# A minibinder at the surface of an invasion associated locus B protein

The target is an invasion associated locus B family protein from Hyphomicrobiales.

Target sequence: MAGLFLSAAAAPALAQAPLSFPGGAQSVSEDFQDWRVQCAIQQSVKRCAVLQQQMDPRSQQRLLAVELQAKGDKAEGLLFLPFGLAIDKGVTLKLGETDLAALRFSTCLPQGCLVPVTFDAKALANIKKAATLRIDAFADGGPVQSFTVSLKGFGPALDRVAALMK

Starting binder: QFEFEDFDEEFEEEFEEILEELRKDPASFNEKARRLYEFFEKNGGDYFFMFLQALTRLLFDDDD

Co-folded model of the target and the binder:
């Protein structure tokens, strides 16, 4: 009786089962207070973003949107801002009284204007601890115009992305 | 209400094809953003965040 075979213990060295999210899902959409986590599998790669938008209830126009994709402890994405801003003056991001970044508009589309953004690990860690992010622009021909982004749920949303990307 | 759009497999293939085409194109990001906007505008539906995600991929994805 020589039954010392380890054949069942040898997992294949191949790639694991096809990628999925918990429960075998191919996509995820979850709300975290003022932020939404949205994930999908695209070209056999998990991709997740954290999203917020704000709408003017009177005009139903989008006042702003933020789309961020985590890359390790960093993030990259886009700000979407309304018309009527001095494009040549860019924007400043602030946490409280501290300047976080100075950014430039890339282009304007029929529905609003785009601002590319990246956050290094230190910036992202500080944003995760804050309650609001301020975007200071200039009104076209006018004074500073500020937009306030709620960070309620931002930290938990990023933690969820990290878990889903494992 | 914020639901993930359920596009069919043919649309997803066309979307990935246009992204690859744009990634290879020497045009500026601004021109690529306009062309991608036109692709999403033609297809209707609630495309806004999928459109922003695609733009972020064009801006920041490396092909290494």
């Amino acid at each position: 009786m020589a039954g010392l075979f380890l054949s069942a213990a040898a997992a294949p060295a191949l790639a694991q089962a096809p990628l999925s999210f918990p429960g075998g899902a191919q996509s995820v959409s979850e709300d975290f207070q003022d932020w939404r986590v949205q994930c999908a599998i695209q070209q056999s790669v998990k991709r997740c973003a954290v999203l917020q938008q704000q709408m003017d209830p009177r005009s139903q126009q989008r006042l702003l949107a933020v789309e961020l994709q985590a890359k390790g402890d960093k993030a990259e994405g886009l700000l979407f801002l309304p018309f009527g801003l001095a494009i040549d003056k860019g924007v400043t991001l602030k946490l409280g009284e501290t300047d976080l970044a100075a950014l430039r508009f890339s282009t304007c589309l029929p529905q609003g204007c785009l601002v590319p953004v990246t956050f290094d690990a230190k910036a992202l860690a500080n944003i995760k601890k804050a309650a609001t992010l301020r975007i200071d622009a200039f009104a076209d021909g006018g004074p500073v115009q500020s937009f306030t982004v709620s960070l309620k749920g931002f930290g938990p949303a990023l933690d969820r992305v990290a878990a889903l990307m494992k | 209400q914020f639901e993930f759009e359920d596009f069919d497999e043919e649309f997803e293939e066309e979307f990935e094809e246009i992204l690859e085409e744009l990634r290879k194109d020497p045009a500026s990001f601004n021109e690529k953003a306009r062309r991608l906007y036109e692709f999403f505008e033609k297809n209707g539906g609630d495309y806004f965040f999928m459109f922003l995600q695609a733009l972020t991929r064009l801006l920041f994805d490396d092909d290494d």

All structures and binding outcomes described here come from computation, not measurement.

## The first half of helix 3

The first variant is F48Q+F49V+Q53K. Binder F48 rests against target R62, A65 and F80, binder F49 against target L51 and Q53, and the binder's own Q53 hydrogen-bonds to target Q42. The change is predicted to be severely damaging. No reliable bound arrangement emerges, plausibly because two neighboring aromatic contacts disappear together.

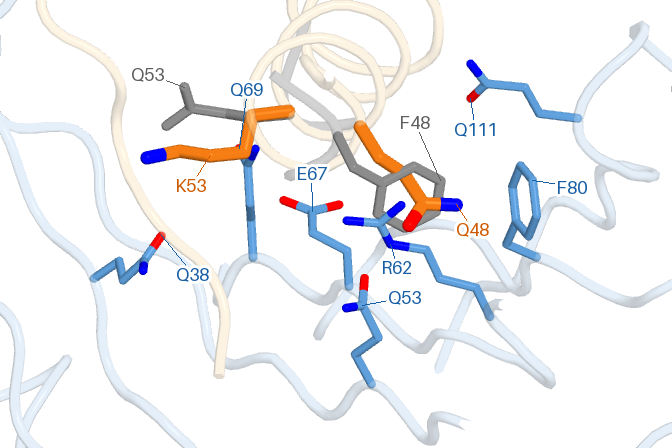
F48Q and Q53K near target R62, E67 and F80, with old side chains gray, new ones orange and target residues blue. Dashes in these pictures mark polar contacts in a single prediction; the text follows the consensus of the predictions, so the two can differ.

F15A+A33V+L52D alters binder F15, which grazes target Q42, A33, which grazes target T107, L109 and L114, and L52, which lies against target E67. It ranks far below the starting design, again without a dependable placement. An aspartate beside the target's glutamate could be repelled, though the other substitutions may contribute.

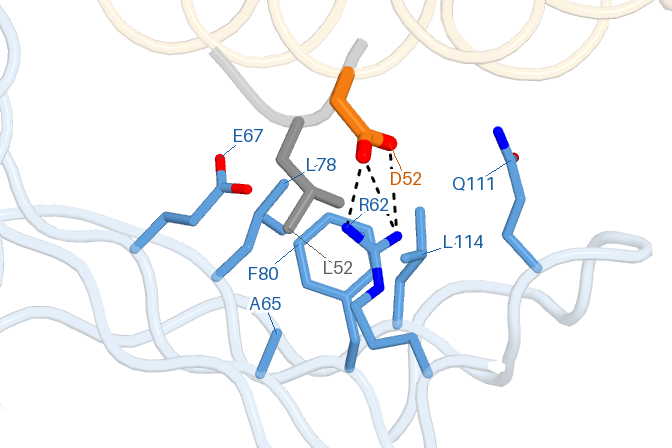
L52D among target A65, E67, L78 and F80.

## The binder's termini and flanking helices

In F2M+F15Y+N30S, the original F2 contacts target L51 and makes a backbone hydrogen bond to target R36. Binder F15 brushes target Q42, while N30 meets target T107 and hydrogen-bonds to the backbone of target S106. The modelled interaction gets stronger, and all three substitutions enter the running best. M2 finds no lasting partner and Y15 remains marginal, but S30 hydrogen-bonds to target T107 and F49 gains target A65. Slightly better seating may explain the gain.

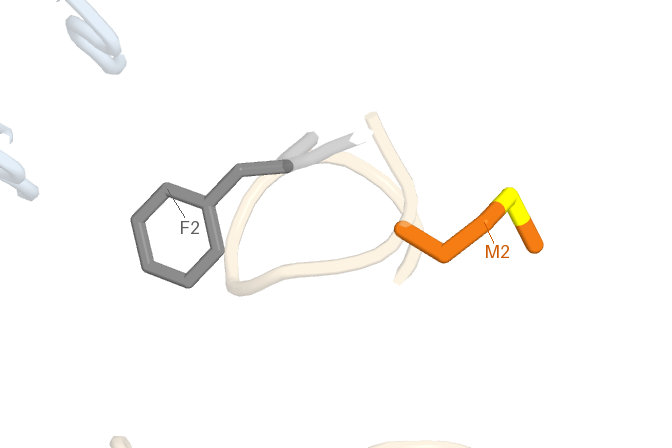
F2M, with no target residue near enough to be drawn.

E3M+F48N+F60P replaces binder E3, lightly touching target S29 and Q38, along with F48, on its patch around target F80, and F60, which covers target E76, G77 and T118. This is expected to be a much weaker binder. M3 has no stable contact, N48 only skims target R62, and P60 only skims target E76. Losing both rings probably matters, and proline may also distort helix 3.

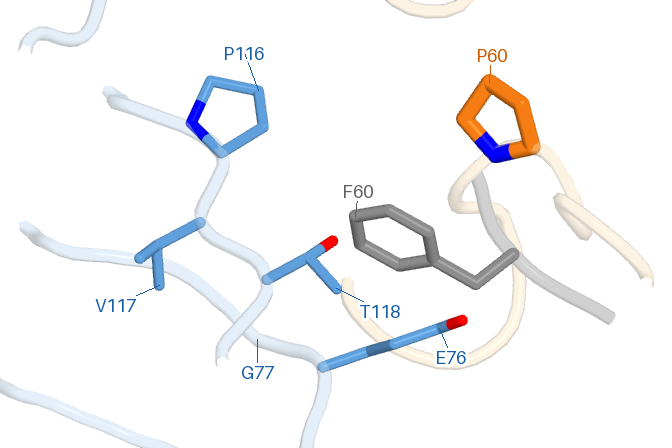
F60P beside target E76, G77 and T118.

E3N+E16D+A33S changes E3 again, with E16, which leans on target Q43, and A33, close to target T107 and L109. The prediction is essentially unchanged, so the running best stays. Each replacement keeps the same partners, suggesting that these modest contacts accept small polar side chains.

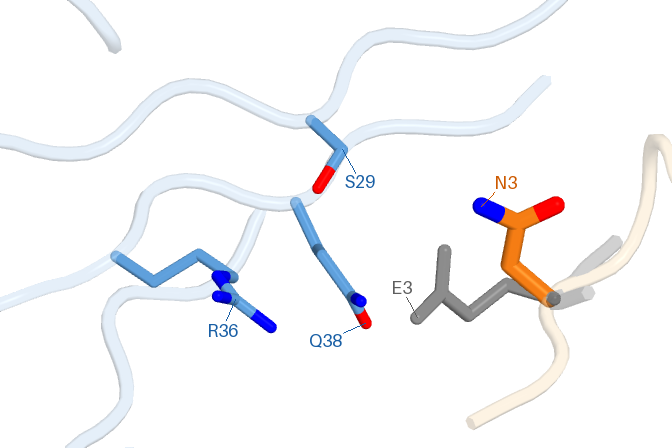
E3N near target S29, R36 and Q38.

Next comes F4I+E5S+Y15L. Binder F4 sits against target A40 and Q42, E5 hydrogen-bonds to target S27, and Y15 just reaches target Q42. The substitutions are predicted to be tolerated, without advantage. All three positions lose contact, and binder Q53 loses its bond to target Q42, so these interactions appear dispensable here.

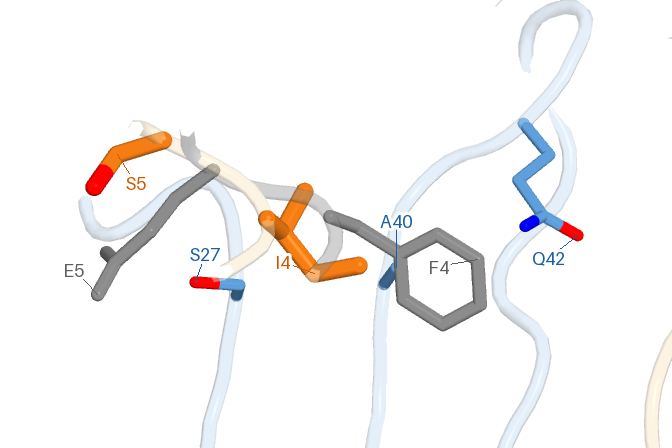
F4I and E5S near target S27, A40 and Q42.

## Along helix 3 and its neighbors

Y37K+R57K replaces a helix 2 tyrosine resting on target P110 and Q111, and a helix 3 arginine that hydrogen-bonds to target Q42 while lying against the like-charged target R47. It ranks level with the running best. K57 reproduces the arginine's contacts, as another long cation might, while K37 merely brushes target Q111. The tyrosine's packing seems to add little.

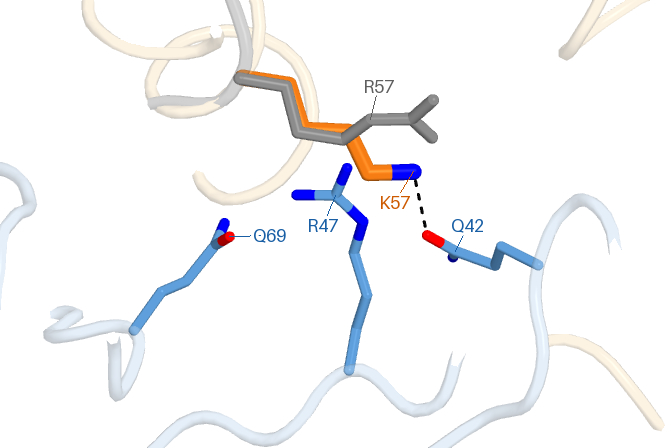
R57K beside target Q42, R47 and Q69.

A33V+Q53N+F60A alters A33, at the margin of target T107 and L109, the binder glutamine bonded to target Q42, and the ring over target E76, G77 and T118. The variant comes out behind in the prediction. V33 meets target T107 and N53 hydrogen-bonds to target E67 and Q69, but A60 hardly reaches target E76, and binder D61 loses its salt bridge to target R47. The new contacts apparently cannot make up for these losses.

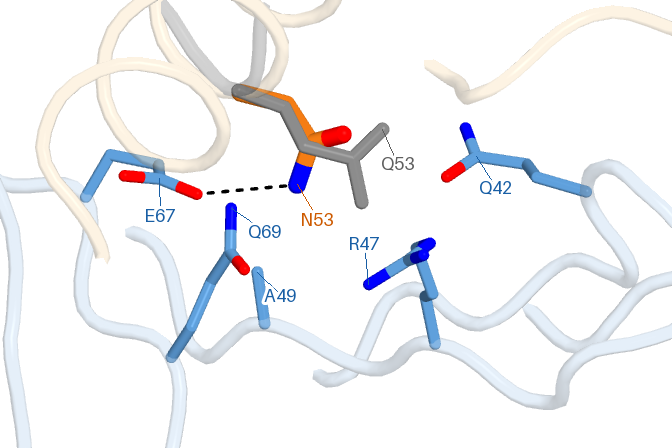
Q53N among target Q42, E67 and Q69.

R57H+F60M exchanges the same ring and the arginine beside target Q42 and R47. The modelled interaction gets weaker. H57 hydrogen-bonds to target R47, while M60 lies toward target Q69, K71 and E76, away from target G77 and T118. Binder L59 loses target P116, and the D61 salt bridge breaks. A flexible methionine may be a poor substitute for a flat ring over glycine, although H57 could share responsibility.

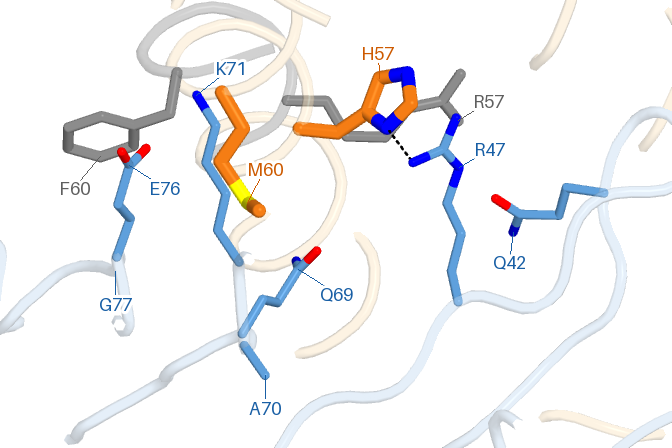
F60M and R57H near target Q42, R47, K71 and E76.

F4I+F48W+F51V changes three binder phenylalanines: F4 on target A40 and Q42, F48 on target R62, A65 and F80, and F51 on target L109. It ranks lower. I4 makes no lasting contact, V51 scarcely reaches target L109, and W48 keeps target R62 and F80, but neither it nor binder F49 now packs against target A65. Since F4I appeared in a tolerated variant, an oversized residue 48 or undersized residue 51 is the likelier cause.

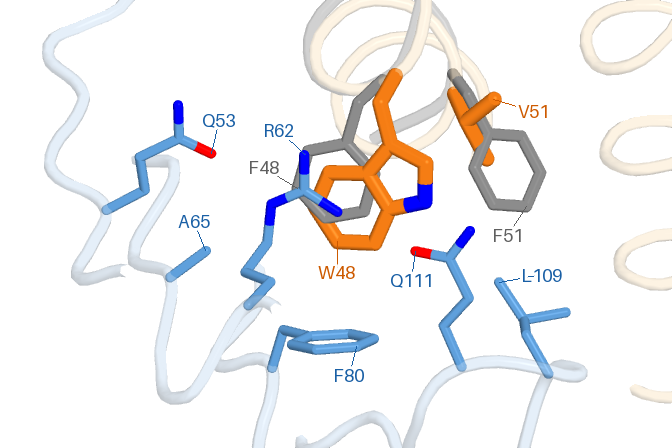
F48W and F51V near target R62, A65, F80 and L109.

In R34M+L52K+D61I, the outgoing R34 grazes target L109, L52 lies against target E67, and D61 pairs with target R47. The combination is predicted to be very damaging. M34 remains peripheral and I61 loses contact. K52 forms a salt bridge with target E67 and touches target F80, but binder T56 loses its hydrogen bond to that glutamate and F49 loses packing. Burying a charge may cost more than the ion pair returns, and losing D61 may add to the penalty.

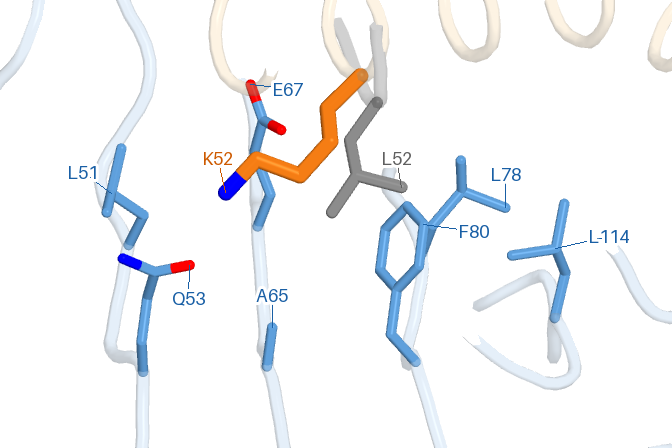
L52K among target E67, L78 and F80.

## The rim and the N-terminal loop

E3A+F29Q removes a light touch on target S29 and Q38 and a ring lying on target S106 and T107. The variant comes out even in the prediction. Neither new residue holds a contact, but binder F51 gains target L114 and L52 gains target L78, which may compensate.

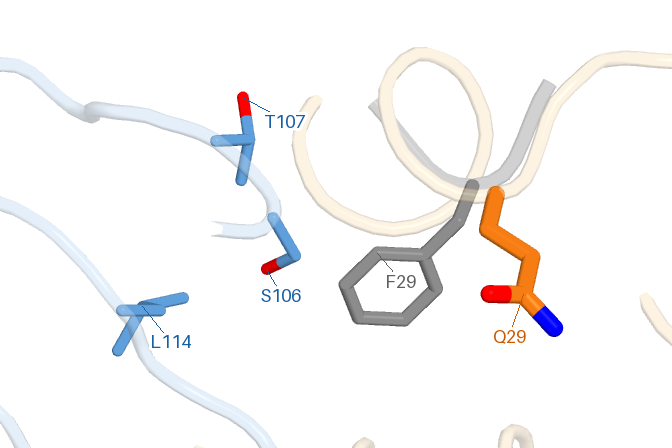
F29Q near target S106, T107 and L114.

Q1R+F51Y+Q53T involves binder Q1, loosely near target R36 and Q38, F51 on target L109, and the glutamine bonded to target Q42. Predicted binding holds steady. R1 has no regular partner, Y51 retains target L109, and T53 makes a backbone-mediated hydrogen bond with target Q69. Position 51 appears to accept either ring, and the bond from position 53 to target Q42 again looks optional.

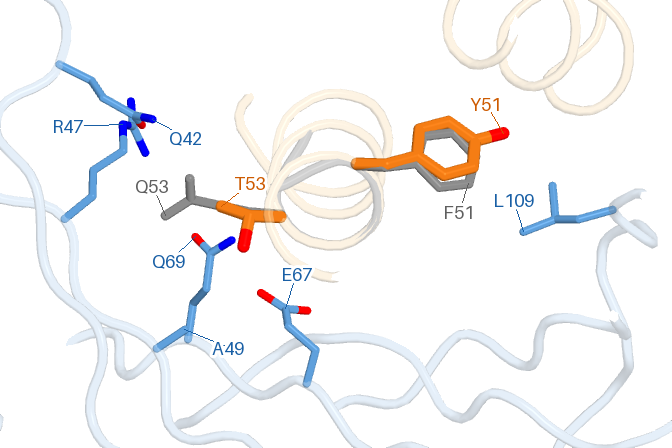
Q53T and F51Y near target Q42, Q69 and L109.

E5V+E16R replaces two binder glutamates, one hydrogen-bonded to target S27 and the other against target Q43. The rank hardly moves. V5 loses contact, R16 stays on target Q43, and binder R57 gains a hydrogen bond to it. That neutral partner seems indifferent to the charge at position 16.

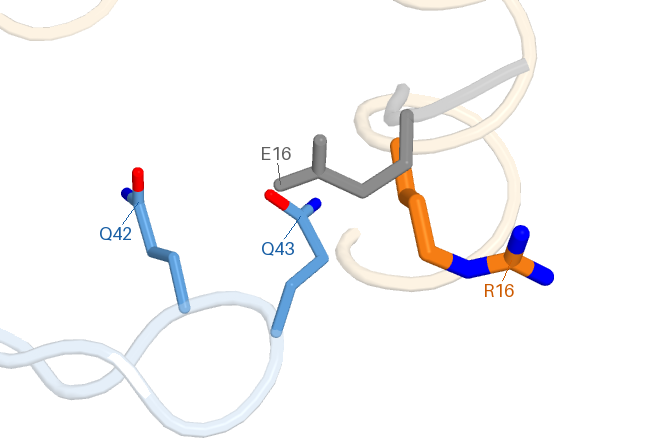
E16R beside target Q42 and Q43.

S30Y+F48E+F60S changes the serine bonded to target T107 and the rings over target F80 and G77. The variant falls far behind in the prediction, with no trustworthy binding geometry. Polar replacements for both rings probably remove important packing, and Y30 may be too bulky.

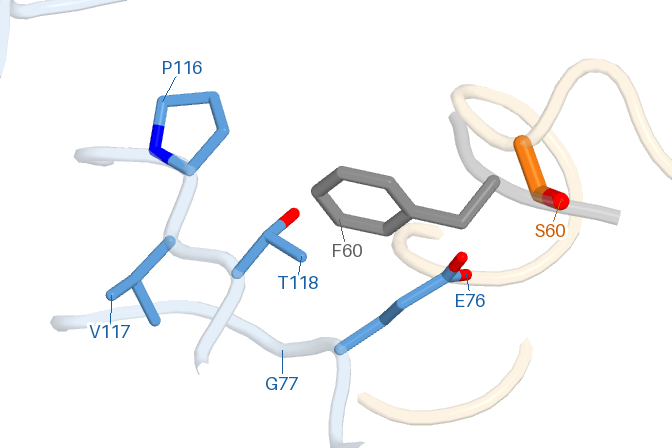
F60S near target E76, G77 and T118.

Q1N+F4Y alters binder Q1, at the fringe of target R36 and Q38, and F4, against target A40 and Q42. It is predicted to be advantageous and becomes the running best. N1 only brushes target Q53, but Y4 moves onto target Q38 and A49 and hydrogen-bonds to target E67, while M2 settles on target R36, L51 and Q52. The added hydroxyl may anchor the loop, though neither substitution is tested alone.

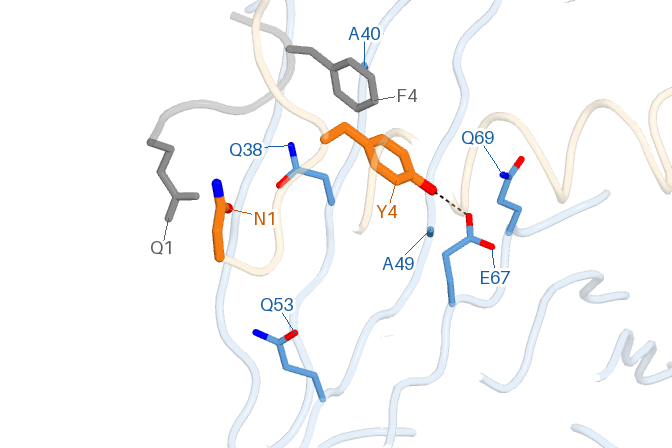
F4Y and Q1N near target Q38, A49, Q53 and E67.

## The interface as a whole

The best design overall carries Q1N+F2M+F4Y+F15Y+N30S and ranks above the start, with a confidently predicted interface.

Final binder: NMEYEDFDEEFEEEYEEILEELRKDPASFSEKARRLYEFFEKNGGDYFFMFLQALTRLLFDDDD

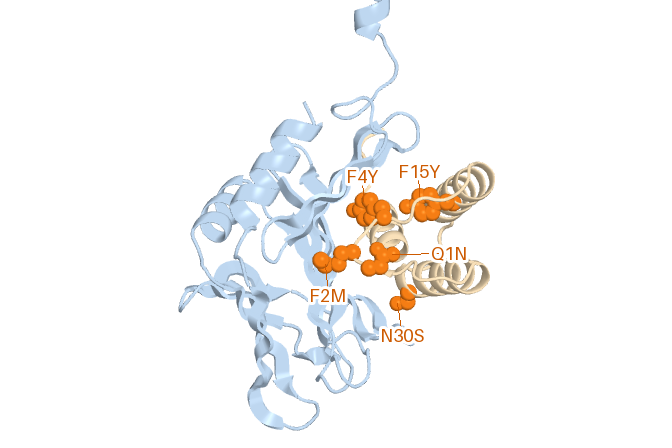
The final complex, with the target pale blue, the binder pale orange and side chains that differ from the start as orange spheres.

The predictions favor a largely hydrophobic helix 3 laid across the target's strands, with phenylalanine at binder position 48 over target A65 and F80, phenylalanine at 60 over target G77 and T118, and leucine at 52 beside target E67. Every variant altering one of these ranks lower, although always with other substitutions present. Binder F49, L55 and L59 extend this face, and an aromatic residue at 51 covers target L109.

Around this face, the best-ranked design uses tyrosine at 4 and threonine at 56 to hydrogen-bond to target E67, serine at 30 for target T107, and aspartate at 61 for target R47. Binder positions 3, 5, 15, 16, 29 and 37 appear permissive. The predictions argue against charges at 52, against shrinking or enlarging the ring at 48 or giving up the one at 60, and against trading this packing for extra polar contacts.